The binder covers a surface of the DUF4431 domain-containing protein from Escherichia albertii that is formed by neighboring strands, the end of the chain and the flank of a helix. Nonpolar side chains lie here among polar ones, beside a stretch of backbone available for hydrogen bonding. The binder is a 72-residue minibinder with three helices and a long loop. All structures and binding outcomes described here are computed, and none has been measured.

Target sequence: MAASPGEGYWNGSLHHDPLFSTTLAKVALQREQRCAREGDTLSVTGLLHQKGEGKSAYWIITPDKPLFCVRDVDTRGRNWNRQLQLVLTADERSALRYLLDKSVVVGGDLFLALGDMHHTPLLLDNIFILT

Starting binder sequence: SRLERIAEFFAEHAEILKERRERGEAPAVDSPRVGGVPVLPANASTEQKVEFFESLGFSPEEIAQLVALIEQ

Computed backbone of the complex, before any changes:
């Protein structure tokens, strides 16, 4: 079943309703559910960069195709989705230095900035990399 | 590019991988690592690719598709 803007989804009729496009509340809820959200495992392709030096250093990936939609992120900044900070220890960064400035696939668990050590609005934790 | 197709495959399977991980279905399989981080090197063998994707929680059918994408 489908409904006007702002209404929620209904029982089981979604895929059998030929007029689904007329239920704006269901469409809005489905679109919100399609946006990436905290806890999602996802990957991006892009260039790997180090920012800062020493104990202040952190790594980012600059995605070739930035995420279009992320739930609950502050999008008021013009570059909210252009860099994702990667959660890595100093030892991990040291071991992975040979990948800096290269295009790679980085995967991980998406989370949103919470504190002053989070330098970008979007971050990835539990990192894996394909070269 | 191959990397972009792989990223799209991950995006298509993100929810399934999350559900499998939350149910504790992640396999205990060794994978290629650099400094403790899972890294699939560009010159990985087919067996190393299979082990890598297995360690991330992909099913055998998904692994076959991923390996085909990388090796084509």
């Amino acid at each position: 079943m489908a409904a006007s803007p702002g209404e929620g989804y209904w029982n089981g009729s979604l895929h059998h309703d030929p007029l689904f496009s007329t239920t704006l509340a269901k469409v809005a809820l489905q679109r919100e559910q399609r946006c990436a959200r905290e806890g999602d495992t996802l990957s991006v392709t892009g260039l790997l960069h180090q920012k800062g030096e020493g104990k202040s250093a952190y790594w980012i990936i600059t995605p070739d195709k930035p995420l279009f939609c992320v739930r609950d992120v502050d999008t008021r900044g013009r570059n909210w989705n252009r860099q994702l900070q990667l959660v890595l220890t100093a030892d991990e960064r040291s071991a992975l230095r040979y990948l800096l400035d290269k295009s790679v696939v980085v995967g991980g668990d998406l989370f949103l900035a919470l504190g002053d050590m989070h330098h970008t609005p979007l971050l990835l934790d539990n990192i894996f990399i394909l070269t | 590019s191959r990397l972009e197709r792989i990223a799209e495959f991950f995006a298509e399977h993100a929810e399934i991988l999350k559900e499998r991980r939350e149910r504790g279905e992640a396999p205990a399989v060794d994978s290629p690592r650099v400094g403790g981080v899972p890294v699939l090197p560009a010159n990985a063998s087919t067996e190393q690719k299979v082990e890598f994707f297995e360690s991330l929680g992909f099913s055998p059918e998904e692994i076959a598709q991923l390996v085909a994408l990388i090796e084509q």

At the start, the binder's first helix lies across target T41, S43, T45 and V105. Its loop pairs backbone to backbone with target I129 and T131, while F52, F53 and L56 of its second helix cover target F128 and L130. Each mutant is built on the running best and compared with it. Changes always refer to binder residues.

The first mutant, E4->L with L40->F, is predicted to be deleterious. Replacing E4 removes a charge close to the like-charged target D64, but no reliable pose is obtained. L40 rests on target L130 within the paired loop, where a ring may be hard to accommodate.

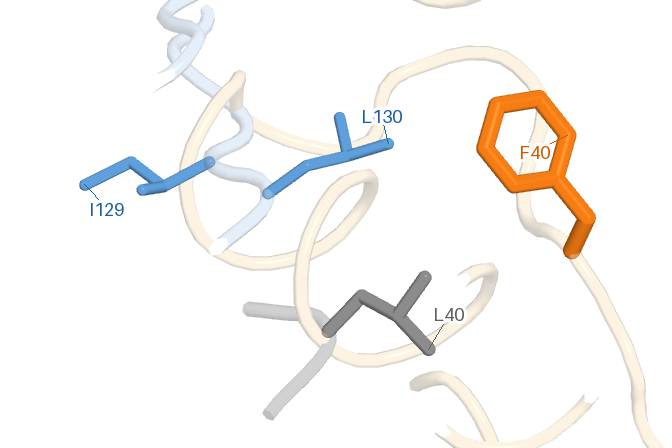
L40->F beside target I129 and L130, with the old side chain gray, the new one orange and target residues blue. These views use one predicted model apiece and draw its polar contacts as dashes; the text follows the consensus of the predictions, so the two can differ.

With R21->Q and F52->W, predicted binding is much weaker, and the binder cannot be placed with confidence. Glutamine cannot reproduce the salt bridge from R21 to target D109, and tryptophan enlarges a ring that sits against target F128 and L130. Either could be responsible.

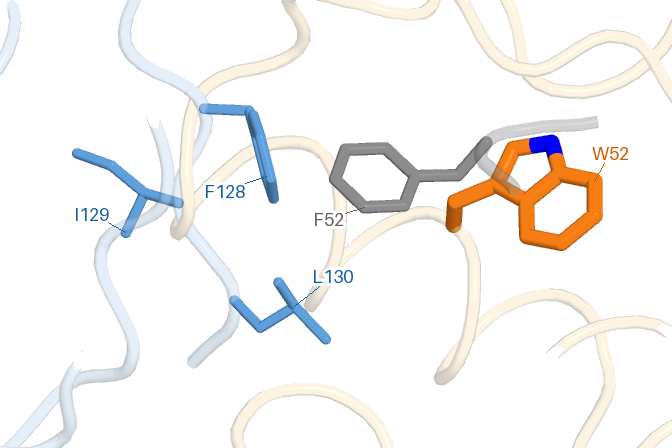
F52->W with target F128, I129 and L130.

The combination A28->E, K49->M and S55->A is predicted to be beneficial and becomes the running best. In the loop, A28 had no persistent contact, whereas E28 lies against target Y98 and forms a salt bridge with target K102. The two second-helix positions make no steady contact before or after. The binder also adopts a different pose, so the gain cannot be assigned to the salt bridge alone.

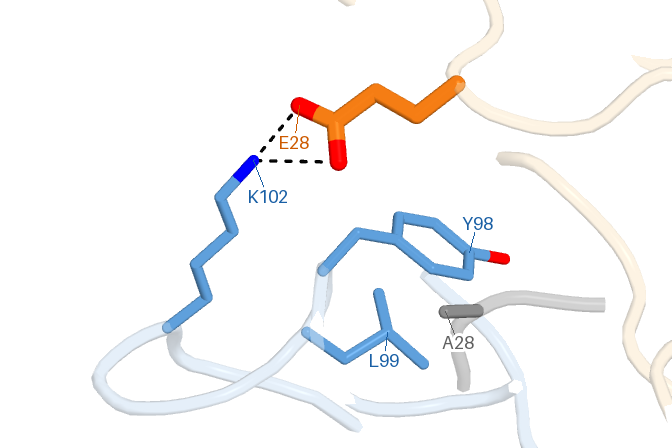
A28->E with target Y98, L99 and K102.

V34->A together with F52->L is strongly disfavored by the calculation, which finds no dependable pose. V34 had covered A95 and L96 on the target helix, and F52 the target's F128 and L130. Shrinking both plausibly leaves too little nonpolar surface buried.

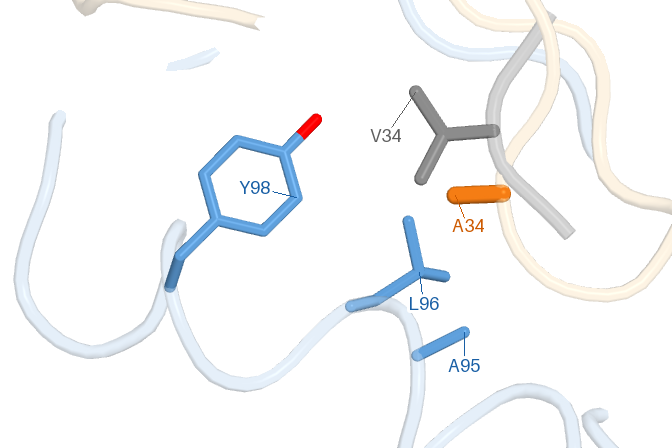
V34->A near target A95, L96 and Y98.

Changing R2->L, I6->G and A7->V in the first helix weakens predicted binding. L2 loses arginine's salt bridge to target D109 and its hydrogen bond to the target N126 backbone. G6 gives up contact with target F128 and may destabilize the helix, while position 7 stays clear of the target. In the shifted pose, binder L40 and A42 gain hydrogen bonds to target T131, evidently without making up the loss.

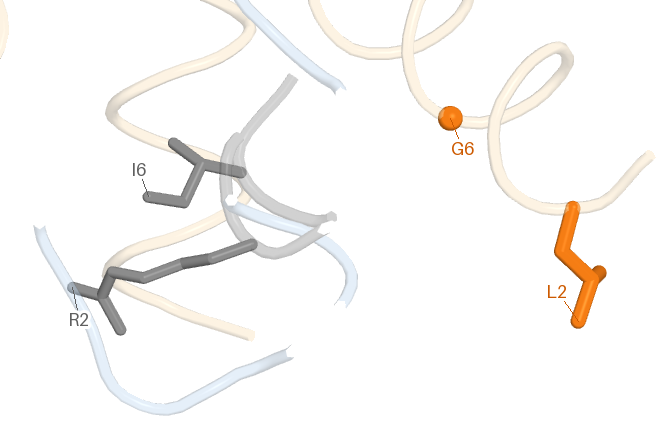
R2->L and I6->G, with no target residue near enough to be drawn.

The mutant carrying E8->R, A26->P and P38->L is predicted to be neutral and is set aside. E8 lay against target T23 and V27, whereas R8 only grazes target V27 and Q30, and position 26 makes no steady contact in either form. L38 loses proline's contact with target F128 but keeps the backbone bond to target I129, which may be the more important role of this position.

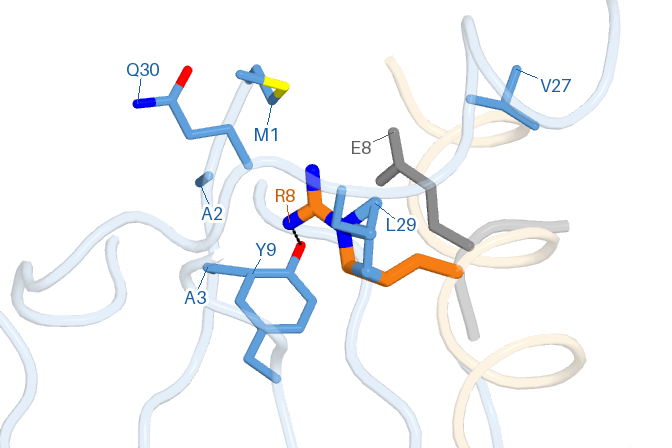
E8->R with target residues including V27, L29 and Q30.

R20->E, G35->A and Q72->A are jointly disfavored by the calculation. A35 makes fuller contact with target E92 than glycine did, and position 72 remains off the interface. However, E20 loses the hydrogen bond from R20 to the target T131 backbone, for which a carboxylate has no donor, and binder F52 loses contact with target L130.

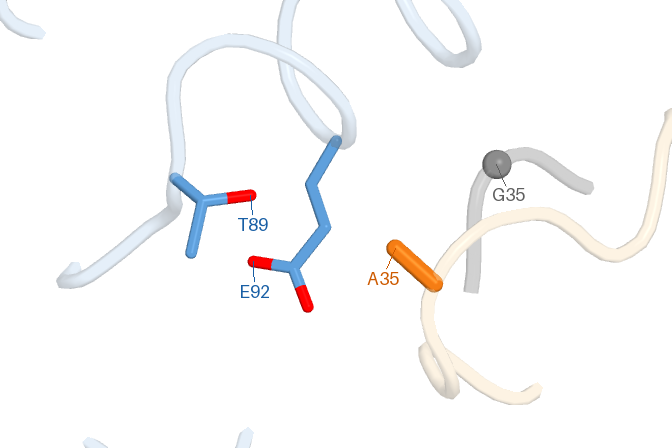
G35->A near target T89 and E92.

Predicted binding is also weaker with R20->F and Q72->N. The new ring settles against target V105 and T131 but cannot supply arginine's hydrogen bond, and N72 makes no steady contact. Both replacements of R20 suggest that a donor is useful here, although both come with a change at position 72.

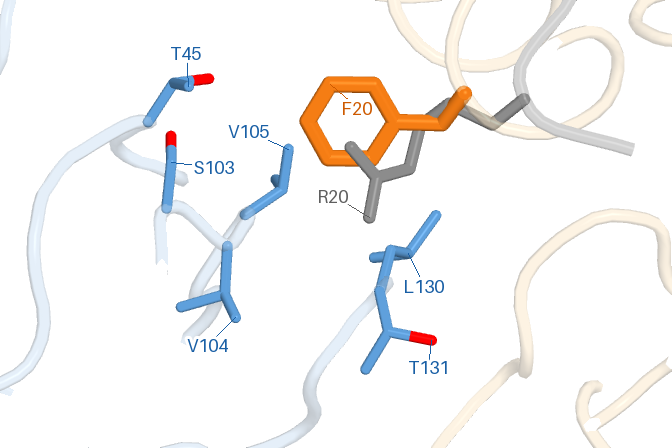
R20->F with target residues including V105, L130 and T131.

The pair V29->T and Q65->L is predicted to be deleterious. The more polar T29 loses the loop's valine contact with target Y98. In the third helix, L65 loses glutamine's hydrogen bond to target D17 and its packing against target D17 and F20. The two losses cannot be weighed separately.

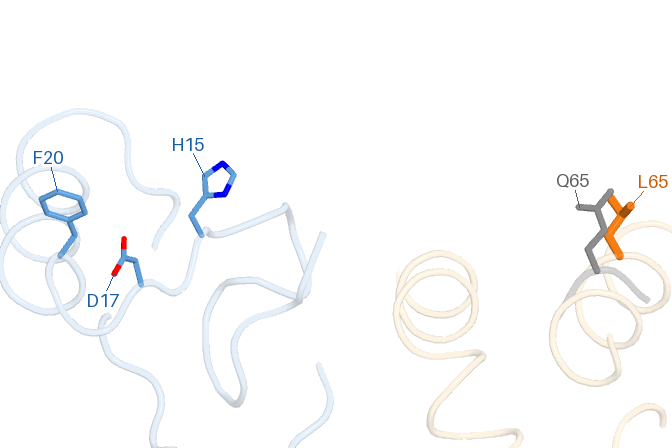
Q65->L with target H15, D17 and F20.

For V37->W with L69->S, the calculation gives much weaker binding and no trustworthy pose. L69 only brushed target F20, but V37 nestled among target E92, L96, I127 and I129. The likelier cause is that tryptophan is too large for this recess.

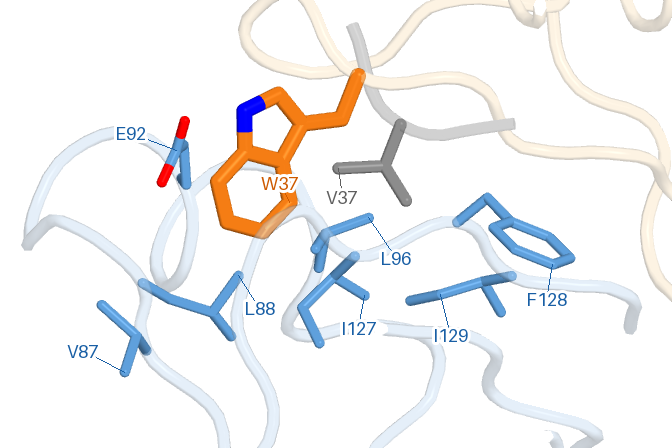
V37->W among target residues including E92, L96, I127 and I129.

R2->Q combined with Q65->Y is predicted to be strongly deleterious. Q2 loses the bonds to target D109 and N126, and Y65 the contacts with target D17 and F20. As the pose shifts, binder I6 leaves target F128 and binder R20 releases target T131. New contacts, including a salt bridge from binder E12 to target R31, apparently do not compensate.

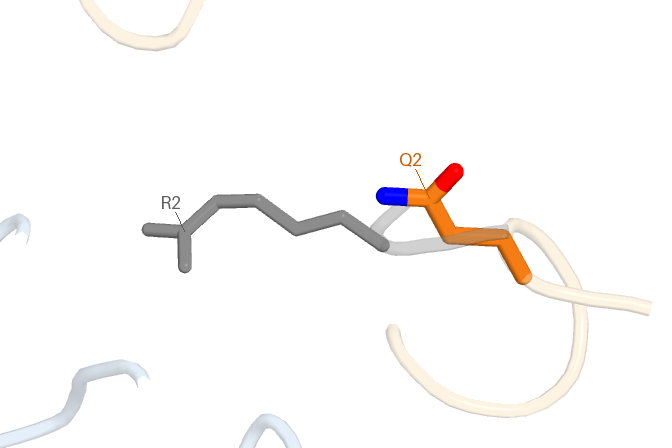
R2->Q, with no target residue within drawing range.

E28->G and Q65->H leave predicted binding about the same, and the running best is retained. The contacts of E28 with target Y98 and K102 disappear, as do those of Q65 with target D17 and F20, while a shift brings binder F10 onto target F128. Neither set of lost contacts therefore seems essential, which cautions against blaming position 65 for the earlier declines.

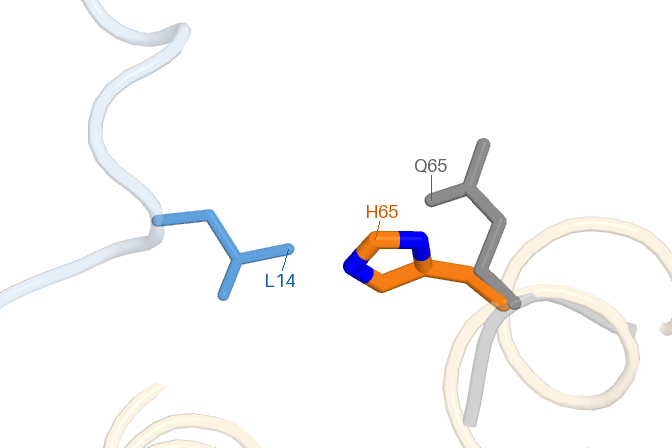
Q65->H near target L14.

The calculation strongly disfavors R5->I, E28->R and F52->W, which produce a different pose. I5 loses contact with target T41, and R28 loses target Y98 and K102, bringing a positive charge where glutamate had paired with lysine. W52 still reaches target F128 and L130, so the contacts alone do not account for the size of the decline.

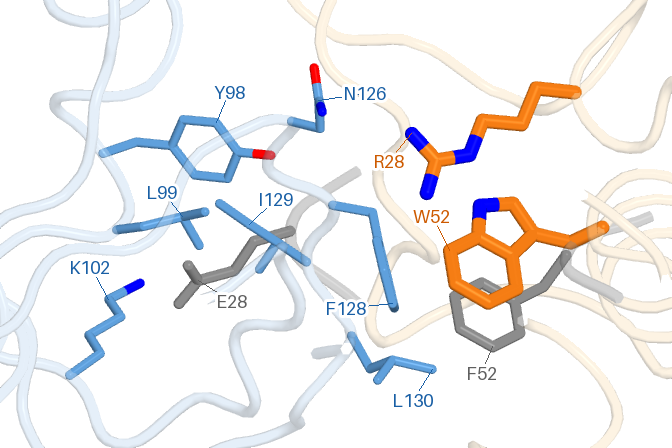
F52->W and E28->R with target residues including Y98, K102, F128 and L130.

With F9->I and V39->I, predicted binding is stronger, and this mutant becomes the running best. F9 lay on target S43, V105 and L130, whereas I9 covers target T41, L42, S43 and F128, and the shifted helix brings binder H13 onto target V105. In the loop, I39 keeps target I129 and extends to target L96. These branched side chains probably fit the surface more closely, though their contributions are not separated.

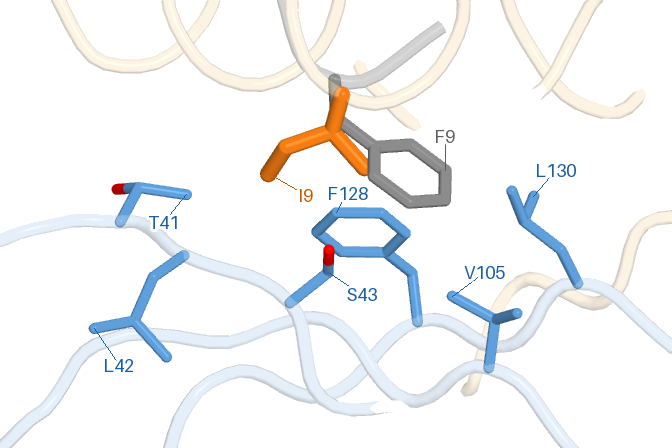
F9->I with target T41, L42, S43, V105, F128 and L130.

L56->K with L69->F is predicted to be highly deleterious. K56 still lies on target F128 but introduces a charge beside a nonpolar ring, and F69 loses leucine's contact with target L24. The pose shifts, and binder R2 loses its contacts with target T41 and the target N126 backbone.

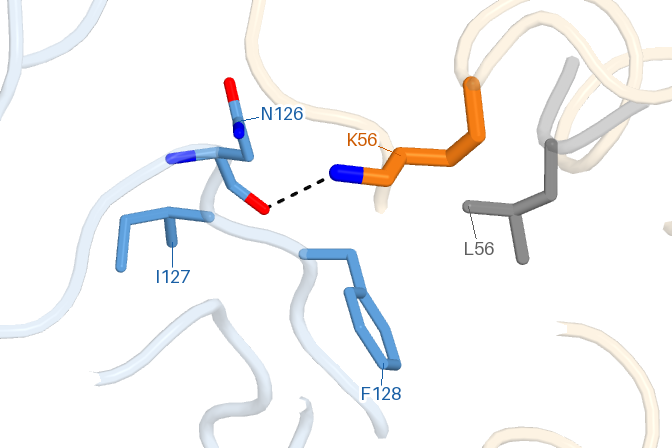
L56->K beside target N126, I127 and F128.

The changes H13->D and E62->Q make predicted binding far weaker. In a shifted pose, D13 gains a hydrogen bond to target S43 and still touches target V105, but loses histidine's contact with target L130. Since position 62 makes no steady contact, the cost may lie in placing a carboxylate against a largely nonpolar patch.

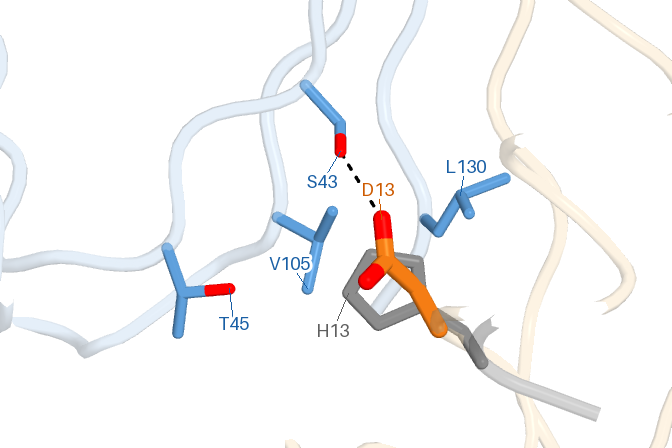
H13->D with target S43, T45, V105 and L130.

R2->M, F52->N and F58->R are heavily disfavored by the calculation, and the pose becomes uncertain. Methionine cannot form arginine's bonds to target D109 and N126, and the small, polar asparagine is a poor substitute for the ring on target L130. F58 had no steady target contact, though it may support the binder's fold.

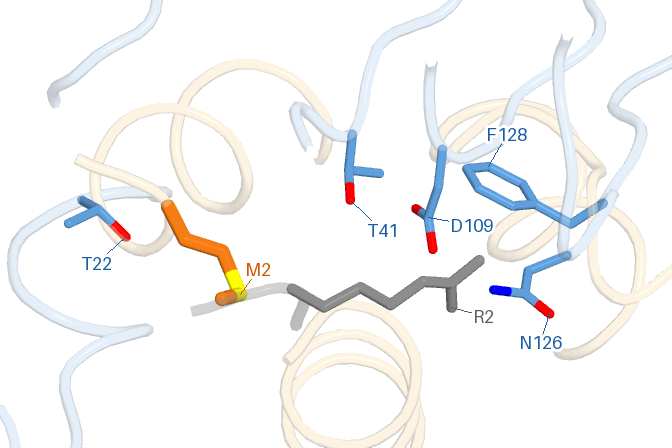
R2->M with target residues including T41, D109 and N126.

Predicted binding falls sharply with E12->F, L56->E and F58->L, and no credible pose emerges. Of the three original residues, only L56 consistently touched the target, at F128. Taken with the lysine mutant, this suggests that position 56 tolerates neither charge, although other changes accompany both.

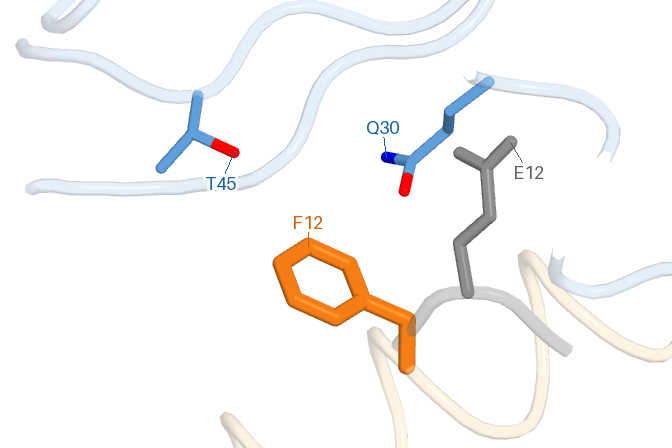
E12->F near target Q30 and T45.

The mutant with A7->Q, I39->A and F58->Q is predicted to be deleterious. Positions 7 and 58 make no steady contact in either form, but A39 loses target L96 and only skims target I129, consistent with a need for nonpolar bulk here. The pose also shifts, costing binder I6 its contact with target F128 and binder R2 its bond to target N126.

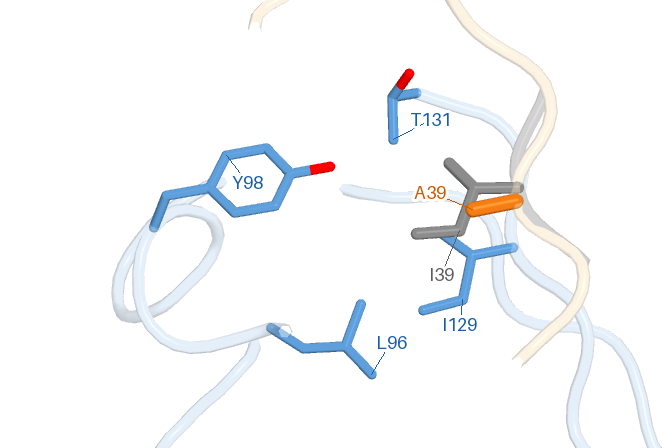
I39->A with target L96, Y98, I129 and T131.

The best design overall thus carries A28->E, K49->M and S55->A together with F9->I and V39->I. Its predicted binding is much stronger than that of the starting design, and its interface is modelled with confidence.

Final binder sequence: SRLERIAEIFAEHAEILKERRERGEAPEVDSPRVGGVPILPANASTEQMVEFFEALGFSPEEIAQLVALIEQ

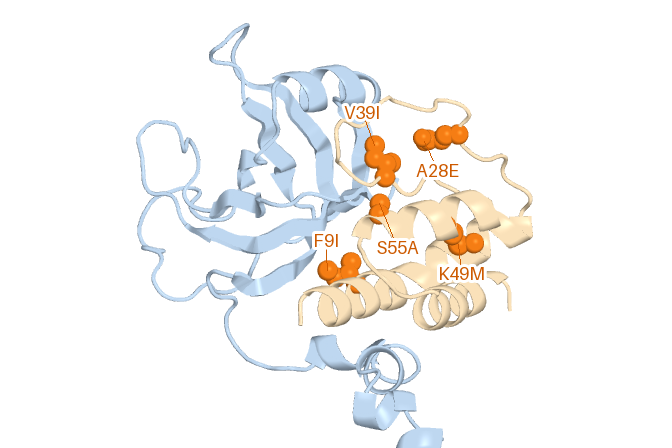
The final complex, with the target pale blue, the binder pale orange and side chains that differ from the start shown as orange spheres.

The predictions favor a binder that pairs with the end of the target chain and covers the nonpolar side chains around it. Binder P38 and L40 supply backbone bonds to target I129 and T131. Beside them, medium-sized branched residues, V37 and I39, suit the recess lined by target L96, I127 and I129. Target F128 and L130 are best covered by uncharged side chains, here binder I6, I9 and L56 on the former and H13, L40 and F52 on the latter. At the margins, arginine is favored at binder position 2, for target D109 and N126, and at position 20, for the target T131 backbone. The contacts of binder E28 and Q65 appear dispensable and do not persist in the final model.

The calculations argue against large rings at binder positions 37 and 40, against shrinking position 39, against replacing F52, and against aspartate at 13 or a charge at 56. Because every mutant combines changes, these preferences remain inferences, best supported where different substitutions at one position agree.